# Shaping a minibinder against a HEPN domain protein

The starting design is a 91-residue minibinder with three helices. It lays the second and third against its target, a HEPN domain-containing protein from Pseudomonadota, of which the sequence below may be a single domain.

Target: MADLEHASSLLRMAHKDFNALVGMQGNSLFVDEIFGFHVQQAVEKALKAWLCICGGDGYPMTHELARLFTLLENQGEEVEPFWSLVQYTMFAVQARYEEGVADMDEPIDRAAEIRNVLTLLTCVEKLMVSKPLA

Starting design: SEEDEELDAEVLRRLAKFTRRTERGIRYVEEHRGEFSEEKYRRLRRLLSQSEKYIRIIERVYPDGAKFKHYFDLLDMFERTLDRFERVLNA

A model of the two together, with the target as the first chain:
Amino acid sequence: MADLEHASSLLRMAHKDFNALVGMQGNSLFVDEIFGFHVQQAVEKALKAWLCICGGDGYPMTHELARLFTLLENQGEEVEPFWSLVQYTMFAVQARYEEGVADMDEPIDRAAEIRNVLTLLTCVEKLMVSKPLA
Amino acid sequence: SEEDEELDAEVLRRLAKFTRRTERGIRYVEEHRGEFSEEKYRRLRRLLSQSEKYIRIIERVYPDGAKFKHYFDLLDMFERTLDRFERVLNA
């Protein structure tokens, strides 16, 4: 049974994280560790909302994006356009519970990731409003 | 299928190899702690922590039947983290 009310709540919270990304885009005072944290948060909430829409057994309490993607794929959902966002898992755990930050080879392409997160949110929102209510 | 069994064995082989690299790296950094500046030590520890997280991520999704492409992508990310650890260690 789909939980569209919970999905809607998660998407509203994901949009708060997305708005933070937009606000940080051109501002070097915000380091990539903070940007990446909000990417991870937005994606996590979007994938959890997607799982709520699918109407399965809900979602695990996890920050591991790979697990959420796998659960969606197991339900027949097409997640491949968004799979590269899995790399942001490291920002949630590293930034919150240990000294230091996720270490990446290159700076984050903020414009590209804002587009990627928006595309994911839009995809999930379209799935939610296309769901028949009964 | 025999092809799926070969891919499965390759995933497990690479996971074991990278796990051993991680364990050796942890031991080395702990045994040589006094040789590093505070900043270098924290960076080395951060990269090893990322490596350990890849082990858990891959192990967690493996029983759930992720596509082989996704396992290899995660293993590639794991390898890049270990390669960066070694570059930082040797700088």
């Amino acid at each position: 049974m789909a939980d569209l009310e919970h999905a809607s709540s998660l998407l509203r919270m994901a949009h708060k994280d997305f708005n933070a990304l937009v606000g940080m885009q051109g501002n070097s005072l915000f380091v990539d560790e903070i940007f990446g944290f909000h990417v991870q948060q937005a994606v996590e909430k979007a994938l959890k909302a997607w799982l709520c829409i699918c109407g399965g057994d809900g979602y695990p309490m996890t920050h591991e994006l790979a697990r959420l993607f796998t659960l969606l794929e197991n339900q027949g959902e097409e997640v491949e356009p968004f799979w590269s966002l899995v790399q942001y898992t490291m920002f949630a755990v590293q930034a919150r519970y240990e000294e230091g930050v996720a270490d990446m080879d290159e700076p984050i392409d903020r414009a590209a990731e804002i587009r990627n997160v928006l595309t994911l949110l839009t995809c999930v929102e379209k799935l939610m409003v296309s769901k028949p209510l009964a | 299928s025999e092809e799926d069994e070969e891919l499965d064995a390759e995933v497990l082989r690479r996971l074991a190899k990278f796990t051993r690299r991680t364990e050796r790296g942890i031991r080395y950094v702990e045994e040589h702690r006094g040789e590093f500046s505070e900043e270098k030590y924290r960076r080395l520890r951060r990269l090893l922590s990322q490596s350990e997280k890849y082990i858990r991520i891959i192990e967690r999704v493996y029983p759930d039947g992720a596509k082989f492409k996704h396992y290899f992508d995660l293993l590639d990310m794991f390898e890049r983290t270990l390669d960066r650890f070694e570059r930082v260690l040797n700088a």

The binder's second helix runs from an acidic target loop around Asp103, past target Met90, to target Arg67. Its third helix returns over target Trp83 and Val86 and brings arginines to the same loop. All structures and outcomes here are computed predictions, and no binding has been measured.

Each variant is compared with the baseline, the best design so far.

## 1. Tyr54→Glu + Lys67→Glu

Binder Tyr54 rests against target Met90, and binder Lys67 forms a salt bridge with target Glu73. What happens if both become glutamate?

Predicted binding is far weaker, and the variant finds no reliable placement. Burying a charge against methionine and setting one acid beside another could each be responsible.

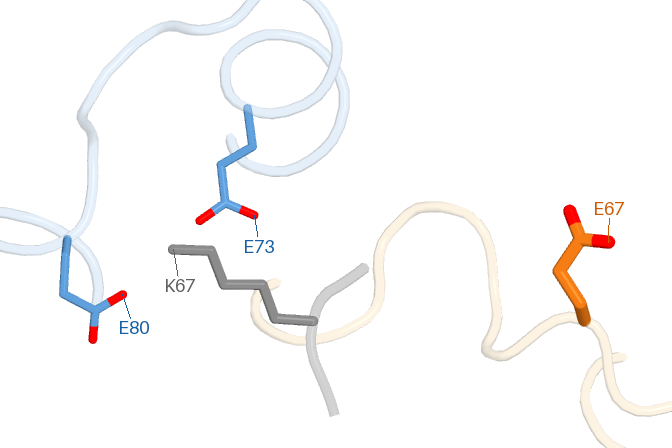
Lys67→Glu, overlaid on the baseline pose near target Glu73 and Glu80, with the old side chain gray, the new one orange and target residues blue. In every panel, a dashed line is a polar contact in that particular model; some don't hold up in repeat predictions, and the text doesn't count them.

## 2. Arg42→Glu + Lys53→Tyr

Binder Arg42 only grazes target Glu99, while binder Lys53 lies along target Met90 and makes polar contacts with target Gln94 and Glu98. How do an acid and an aromatic ring fare here?

The pair is predicted to be strongly deleterious, leaving the pose uncertain. Glutamate may repel the acidic loop, or tyrosine may be too bulky.

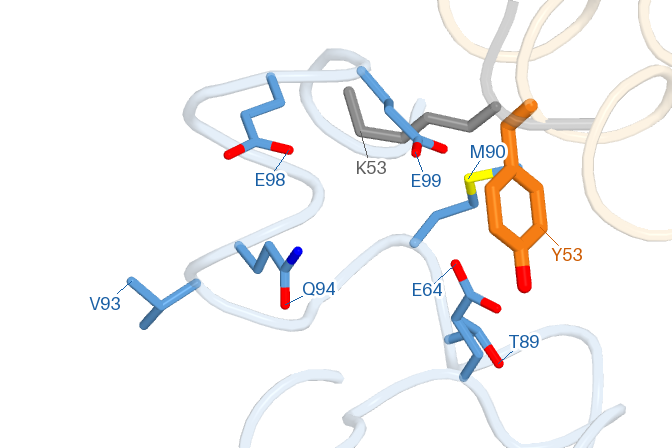
Lys53→Tyr among target residues including Met90, Gln94 and Glu98.

## 3. Arg60→His + Asp64→Glu

Binder Arg60 pairs with target Glu64 but also sits near the positive target Arg67. Binder Asp64 pairs with that arginine and has a backbone hydrogen bond with target Asn74. What follows from changing both?

This variant is predicted to bind more tightly and becomes the baseline. His60 hydrogen-bonds to target Glu64, while the binder's own Glu64 keeps the aspartate's contacts and reaches target Thr70. Relief of the repulsion between arginines is a plausible reason, though either change could contribute.

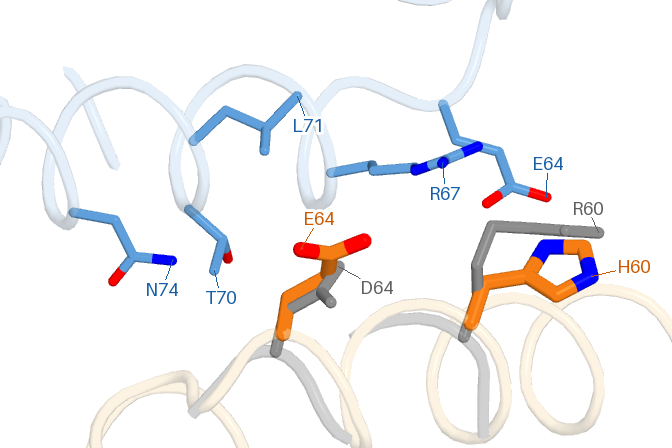
Arg60→His + Asp64→Glu with target Glu64, Arg67, Thr70 and Asn74.

## 4. Leu7→Lys + Arg84→Leu

Binder Leu7, in the first helix, has no lasting target contact. Binder Arg84 hydrogen-bonds to the backbone of target Asp103 and lies against target Met104 and Asp105. Does it matter where the positive charge sits?

These changes are expected to hurt badly, and no dependable pose emerges. Leucine's side chain cannot hydrogen-bond or complement the loop's charge, making position 84 the likelier cause.

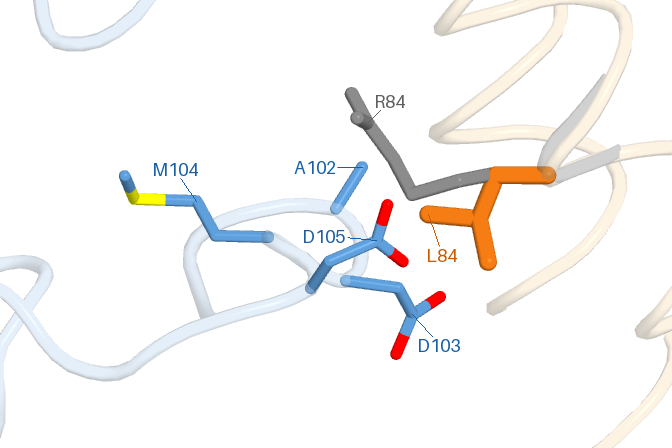
Arg84→Leu, overlaid on the baseline pose beside target Ala102 through Asp105.

## 5. Lys53→Ile + Met77→Leu

In the baseline, binder Lys53 touches target Met90 and hydrogen-bonds to target Gln94, while binder Met77 sits against target Val86. What do branched hydrophobic side chains do here?

The variant is predicted to bind worse. Ile53 contacts target Met90, Val93 and Gln94 without the hydrogen bond, and Leu77 hardly reaches target Val86. Either loss might explain the result.

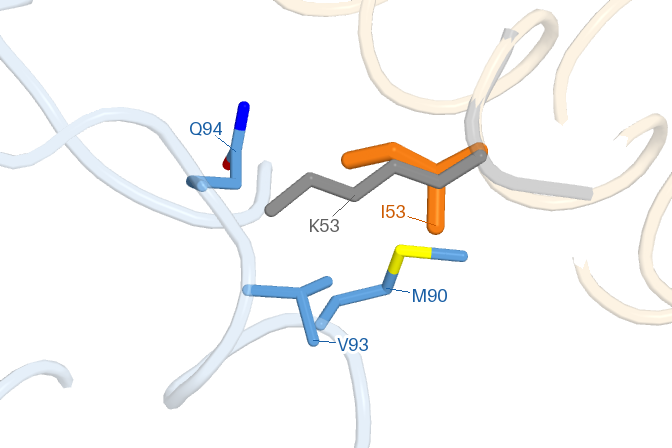
Lys53→Ile with target Met90, Val93 and Gln94.

## 6. Leu7→Lys + Lys53→Ile

What if the same change at binder Lys53, beside target Met90 and Gln94, comes with a change at binder Leu7, off the interface?

The combination is predicted to be neutral, and the baseline stays. Ile53 meets target Met90 and Val93, and Lys7 makes no steady contact. Both seem tolerated, which points to Met77→Leu as the problem in variant 5 and Arg84→Leu in variant 4.

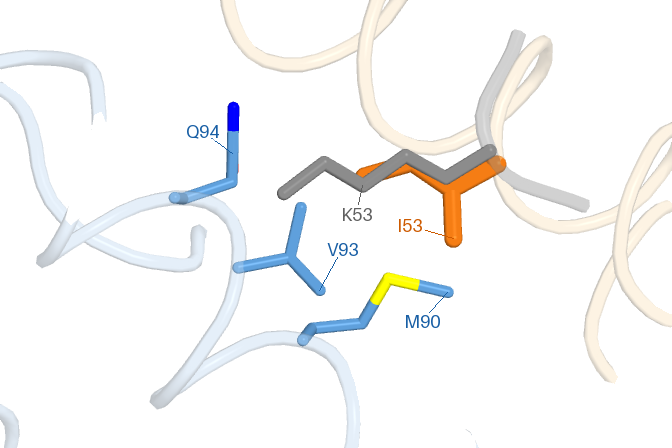
Lys53→Ile in this variant, beside target Met90, Val93 and Gln94.

## 7. Asp73→Leu + Arg84→Leu

Binder Asp73 touches and hydrogen-bonds to target Trp83, and binder Arg84 holds the target loop from Asp103 to Asp105. What comes of leucine at both?

Predicted binding is weaker. Leu73 touches target Trp83 and Leu84 touches target Asp105, but their hydrogen bonds are gone, as is binder Lys67's salt bridge to target Glu73. Binder His70 gains a hydrogen bond to target Trp83, perhaps one reason the setback is smaller than in variant 4.

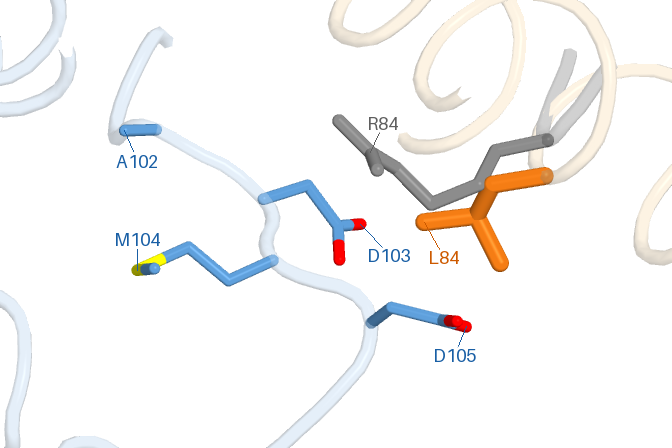
Arg84→Leu beside target Ala102 through Asp105.

## 8. Leu47→Tyr + Asp73→Glu

Binder Leu47 leans on target Asp103, and binder Asp73 hydrogen-bonds to target Trp83. How does the interface respond to larger side chains?

The variant is predicted to bind much more weakly. Tyr47 adds a hydrogen bond to target Asp103 and Glu73 keeps the one to target Trp83, but binder positions 73 and 74 stop nestling against that ring. Looser packing may contribute, although the contacts do not fully explain so large a drop.

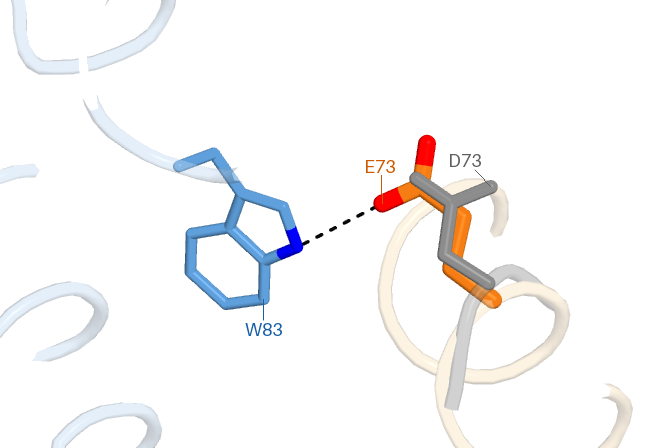
Asp73→Glu next to target Trp83.

## 9. Gln50→Glu + Glu59→Lys

Binder Gln50 lies against target Met90 and Ala102, whereas binder Glu59 has no consistent target partner. What is the effect of altering their charges?

It is predicted to be highly deleterious, with no well-defined complex. Glutamate has nearly glutamine's shape, so negative charge near the acidic loop is the likely problem, though Lys59 cannot be excluded.

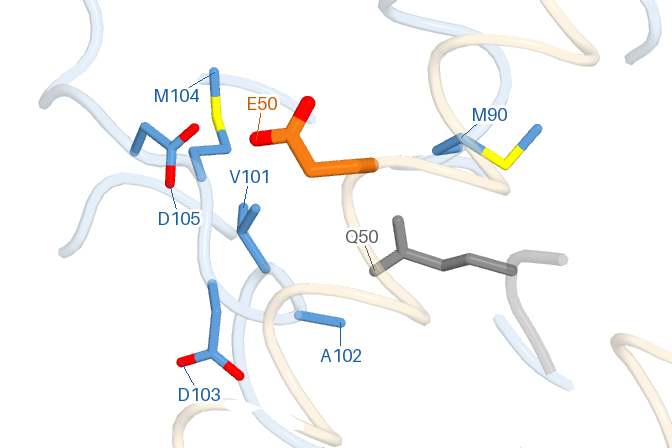
Gln50→Glu, overlaid on the baseline pose near target Met90 and Val101 through Asp105.

## 10. Pro63→Glu + Tyr71→Leu

Neither Pro63 in the binder's second helix nor Tyr71 in its third steadily touches the target. Does changing them make a difference?

The pair is predicted to be beneficial and joins the baseline. Both new residues stay off the interface. Elsewhere, binder Ser49 gains a hydrogen bond to target Glu98, while binder His60 and Glu64 lose some packing. The contacts offer no clear explanation, but removing a proline may steady the helix, or leucine may adjust the fold.

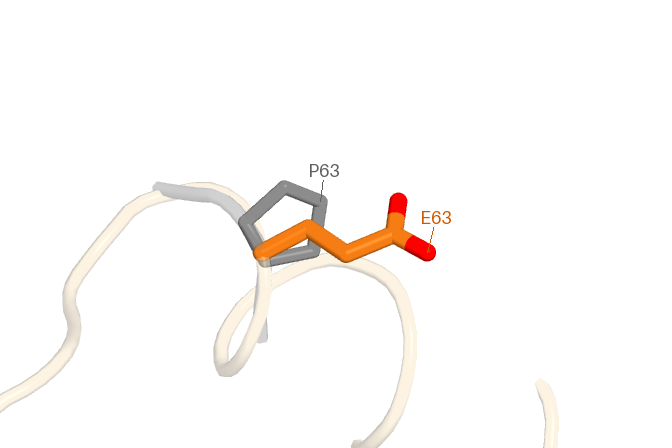
Pro63→Glu, with no target residue near enough to draw.

## 11. Leu74→Met + Arg84→Tyr

Binder Leu74 fits against target Ala66 and Trp83. Binder Arg84 now has a salt bridge to target Asp105 alongside its hydrogen bond to target Asp103. How do methionine and tyrosine compare?

Predicted binding is much weaker. Met74 keeps leucine's partners and adds target Val86, while Tyr84 lies along the loop without either polar bond. This suggests that bulk cannot replace arginine's chemistry.

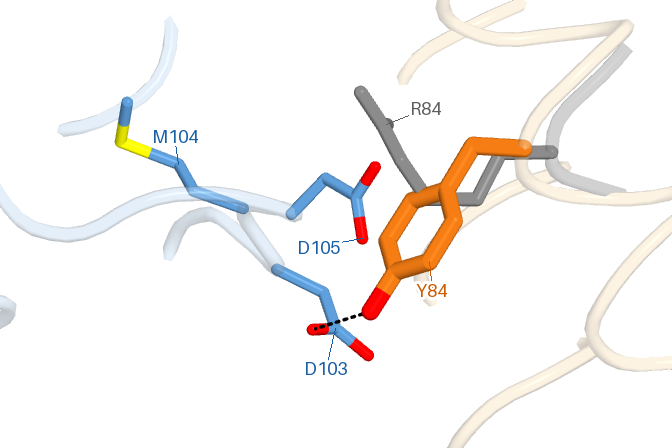
Arg84→Tyr with target Asp103, Met104 and Asp105.

## 12. Glu64→Val + Ala66→Ser

Binder Glu64 forms a salt bridge with target Arg67, and binder Ala66, in the connecting loop, brushes target Thr70. What if the first turns hydrophobic and the second polar?

The changes are expected to hurt. Val64 touches target Thr70 and keeps the backbone hydrogen bond with target Asn74, while Ser66 remains marginal. The missing salt bridge is the probable cost.

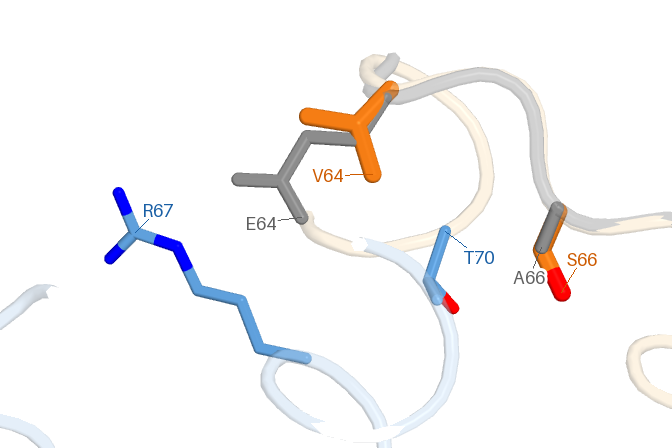
Glu64→Val + Ala66→Ser near target Arg67 and Thr70.

## 13. Leu47→Arg + Gln50→Asn

Binder Leu47 touches target Asp103, and binder Gln50 hydrogen-bonds to that residue's backbone while contacting target Met90 and Ala102. What do a positive charge and a shorter amide bring?

Predicted binding is about the same, so neither is kept. Arg47 forms a salt bridge with target Asp103 and binder Thr81 gains a hydrogen bond to it. However, Asn50 retains only target Met90, and binder Arg42 and Arg43 lose their salt bridges. Gains and losses appear to cancel.

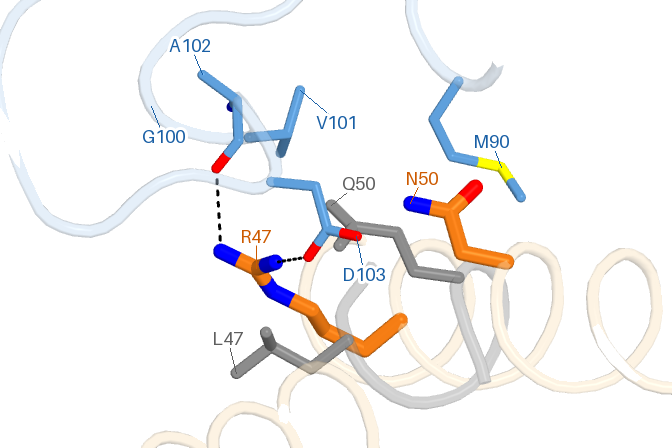
Leu47→Arg + Gln50→Asn with target Met90 and Gly100 through Asp103.

## 14. Tyr54→Val + Arg84→Ile

Binder Tyr54 covers target Met90, and binder Arg84 bonds to target Asp103 and Asp105. How do compact hydrophobic residues serve instead?

This variant is predicted to bind far worse. Val54 still reaches target Met90, but Ile84 has no stable contact, the binder shifts, and its Ser49 and Gln50 lose hydrogen bonds to the acidic loop. Losing the arginine plausibly loosens this whole end.

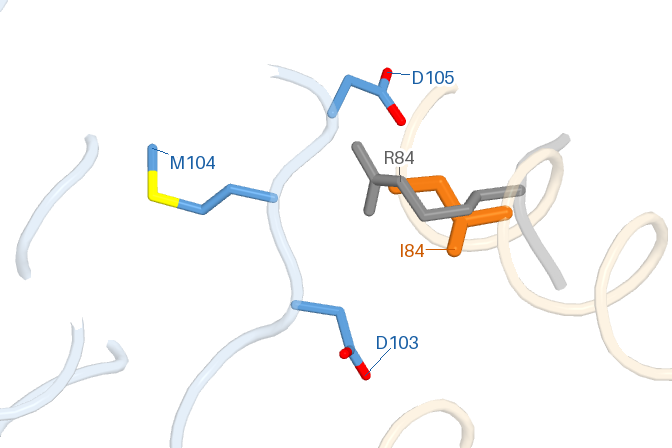
Arg84→Ile with target Asp103, Met104 and Asp105.

## 15. Leu74→Pro + Met77→Leu

In the binder's third helix, Leu74 contacts target Ala66 and Trp83, and Met77 contacts target Val86. What happens with proline and leucine there?

The pair is expected to hurt severely, and the binder has no convincing placement. Proline probably disrupts the helix, compounding leucine's shorter reach at position 77.

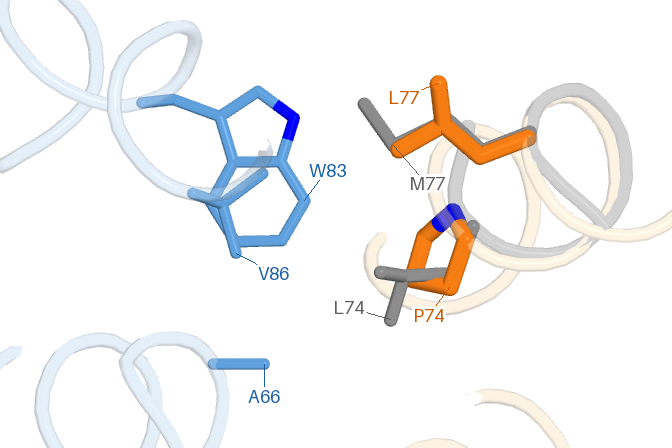
Leu74→Pro + Met77→Leu, overlaid on the baseline pose with target Ala66, Trp83 and Val86.

## 16. Gly65→Met + Arg84→Glu

Gly65, in the binder's loop, skims target Thr70 and Asn74, while binder Arg84 pairs with target Asp105. What results from adding a side chain at one and reversing the charge at the other?

The variant is predicted to bind far more weakly. In a different pose, Met65 meets target Ala66 and Thr70, while Glu84 makes no lasting contact. Repulsion from the acidic loop is likely, though losing glycine's flexibility may also matter.

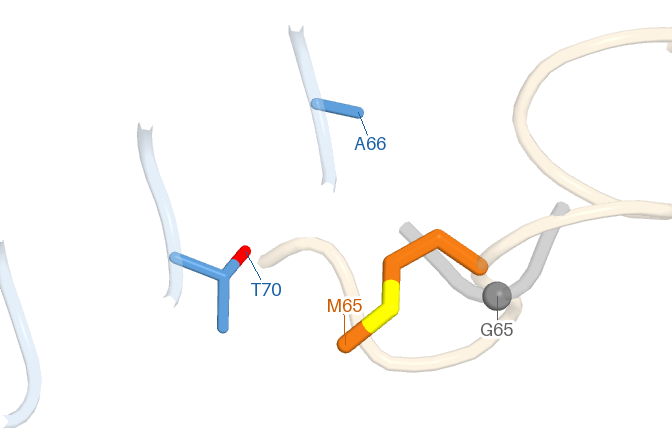
Gly65→Met near target Ala66 and Thr70, with the old binder overlaid on the new pose.

## What this target wants

The best design is variant 10, carrying Arg60→His + Pro63→Glu + Asp64→Glu + Tyr71→Leu. It is predicted to bind far better than the start, with a confidently modelled interface.

Final design: SEEDEELDAEVLRRLAKFTRRTERGIRYVEEHRGEFSEEKYRRLRRLLSQSEKYIRIIEHVYEEGAKFKHLFDLLDMFERTLDRFERVLNA

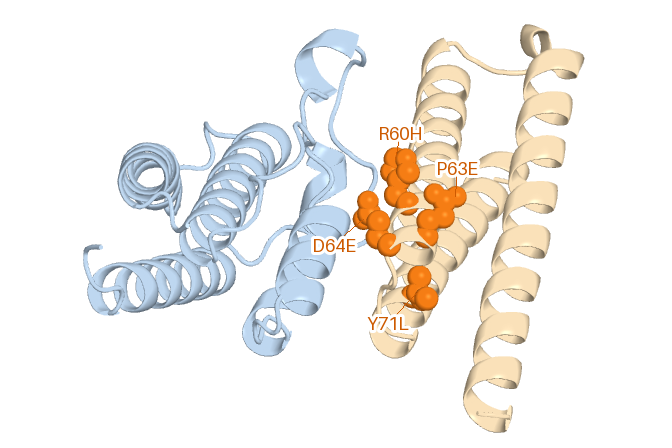
The final complex, with the target pale blue, the binder pale orange and side chains that differ from the start as orange spheres.

The predictions favor positive charge and hydrogen-bond donors facing the target's acidic loop, supplied by binder Arg42, Arg43, Arg46, Gln50, Arg84 and Arg87. Arg84 has the strongest support: although it is never changed alone, every variant replacing it is predicted to bind worse.

In the middle, they favor hydrophobic contact from binder Tyr54 to target Met90, binder Leu74 to target Ala66 and Trp83, and the long binder Met77 to target Val86. Beside these, the short binder Asp73 hydrogen-bonds to target Trp83. Near target Arg67, the preferred binder pair is histidine at 60 and glutamate at 64, while binder Lys67 and Lys69 complement the acidic patch of target Glu73 and Glu80.

There appears to be room for isoleucine at binder position 53, or arginine at 47 together with asparagine at 50, and changes off the interface can matter. The predictions argue against acids facing the target's acidic patches, proline within a contacting helix, and exchanging the charged residues at binder positions 64 and 84 for hydrophobic ones.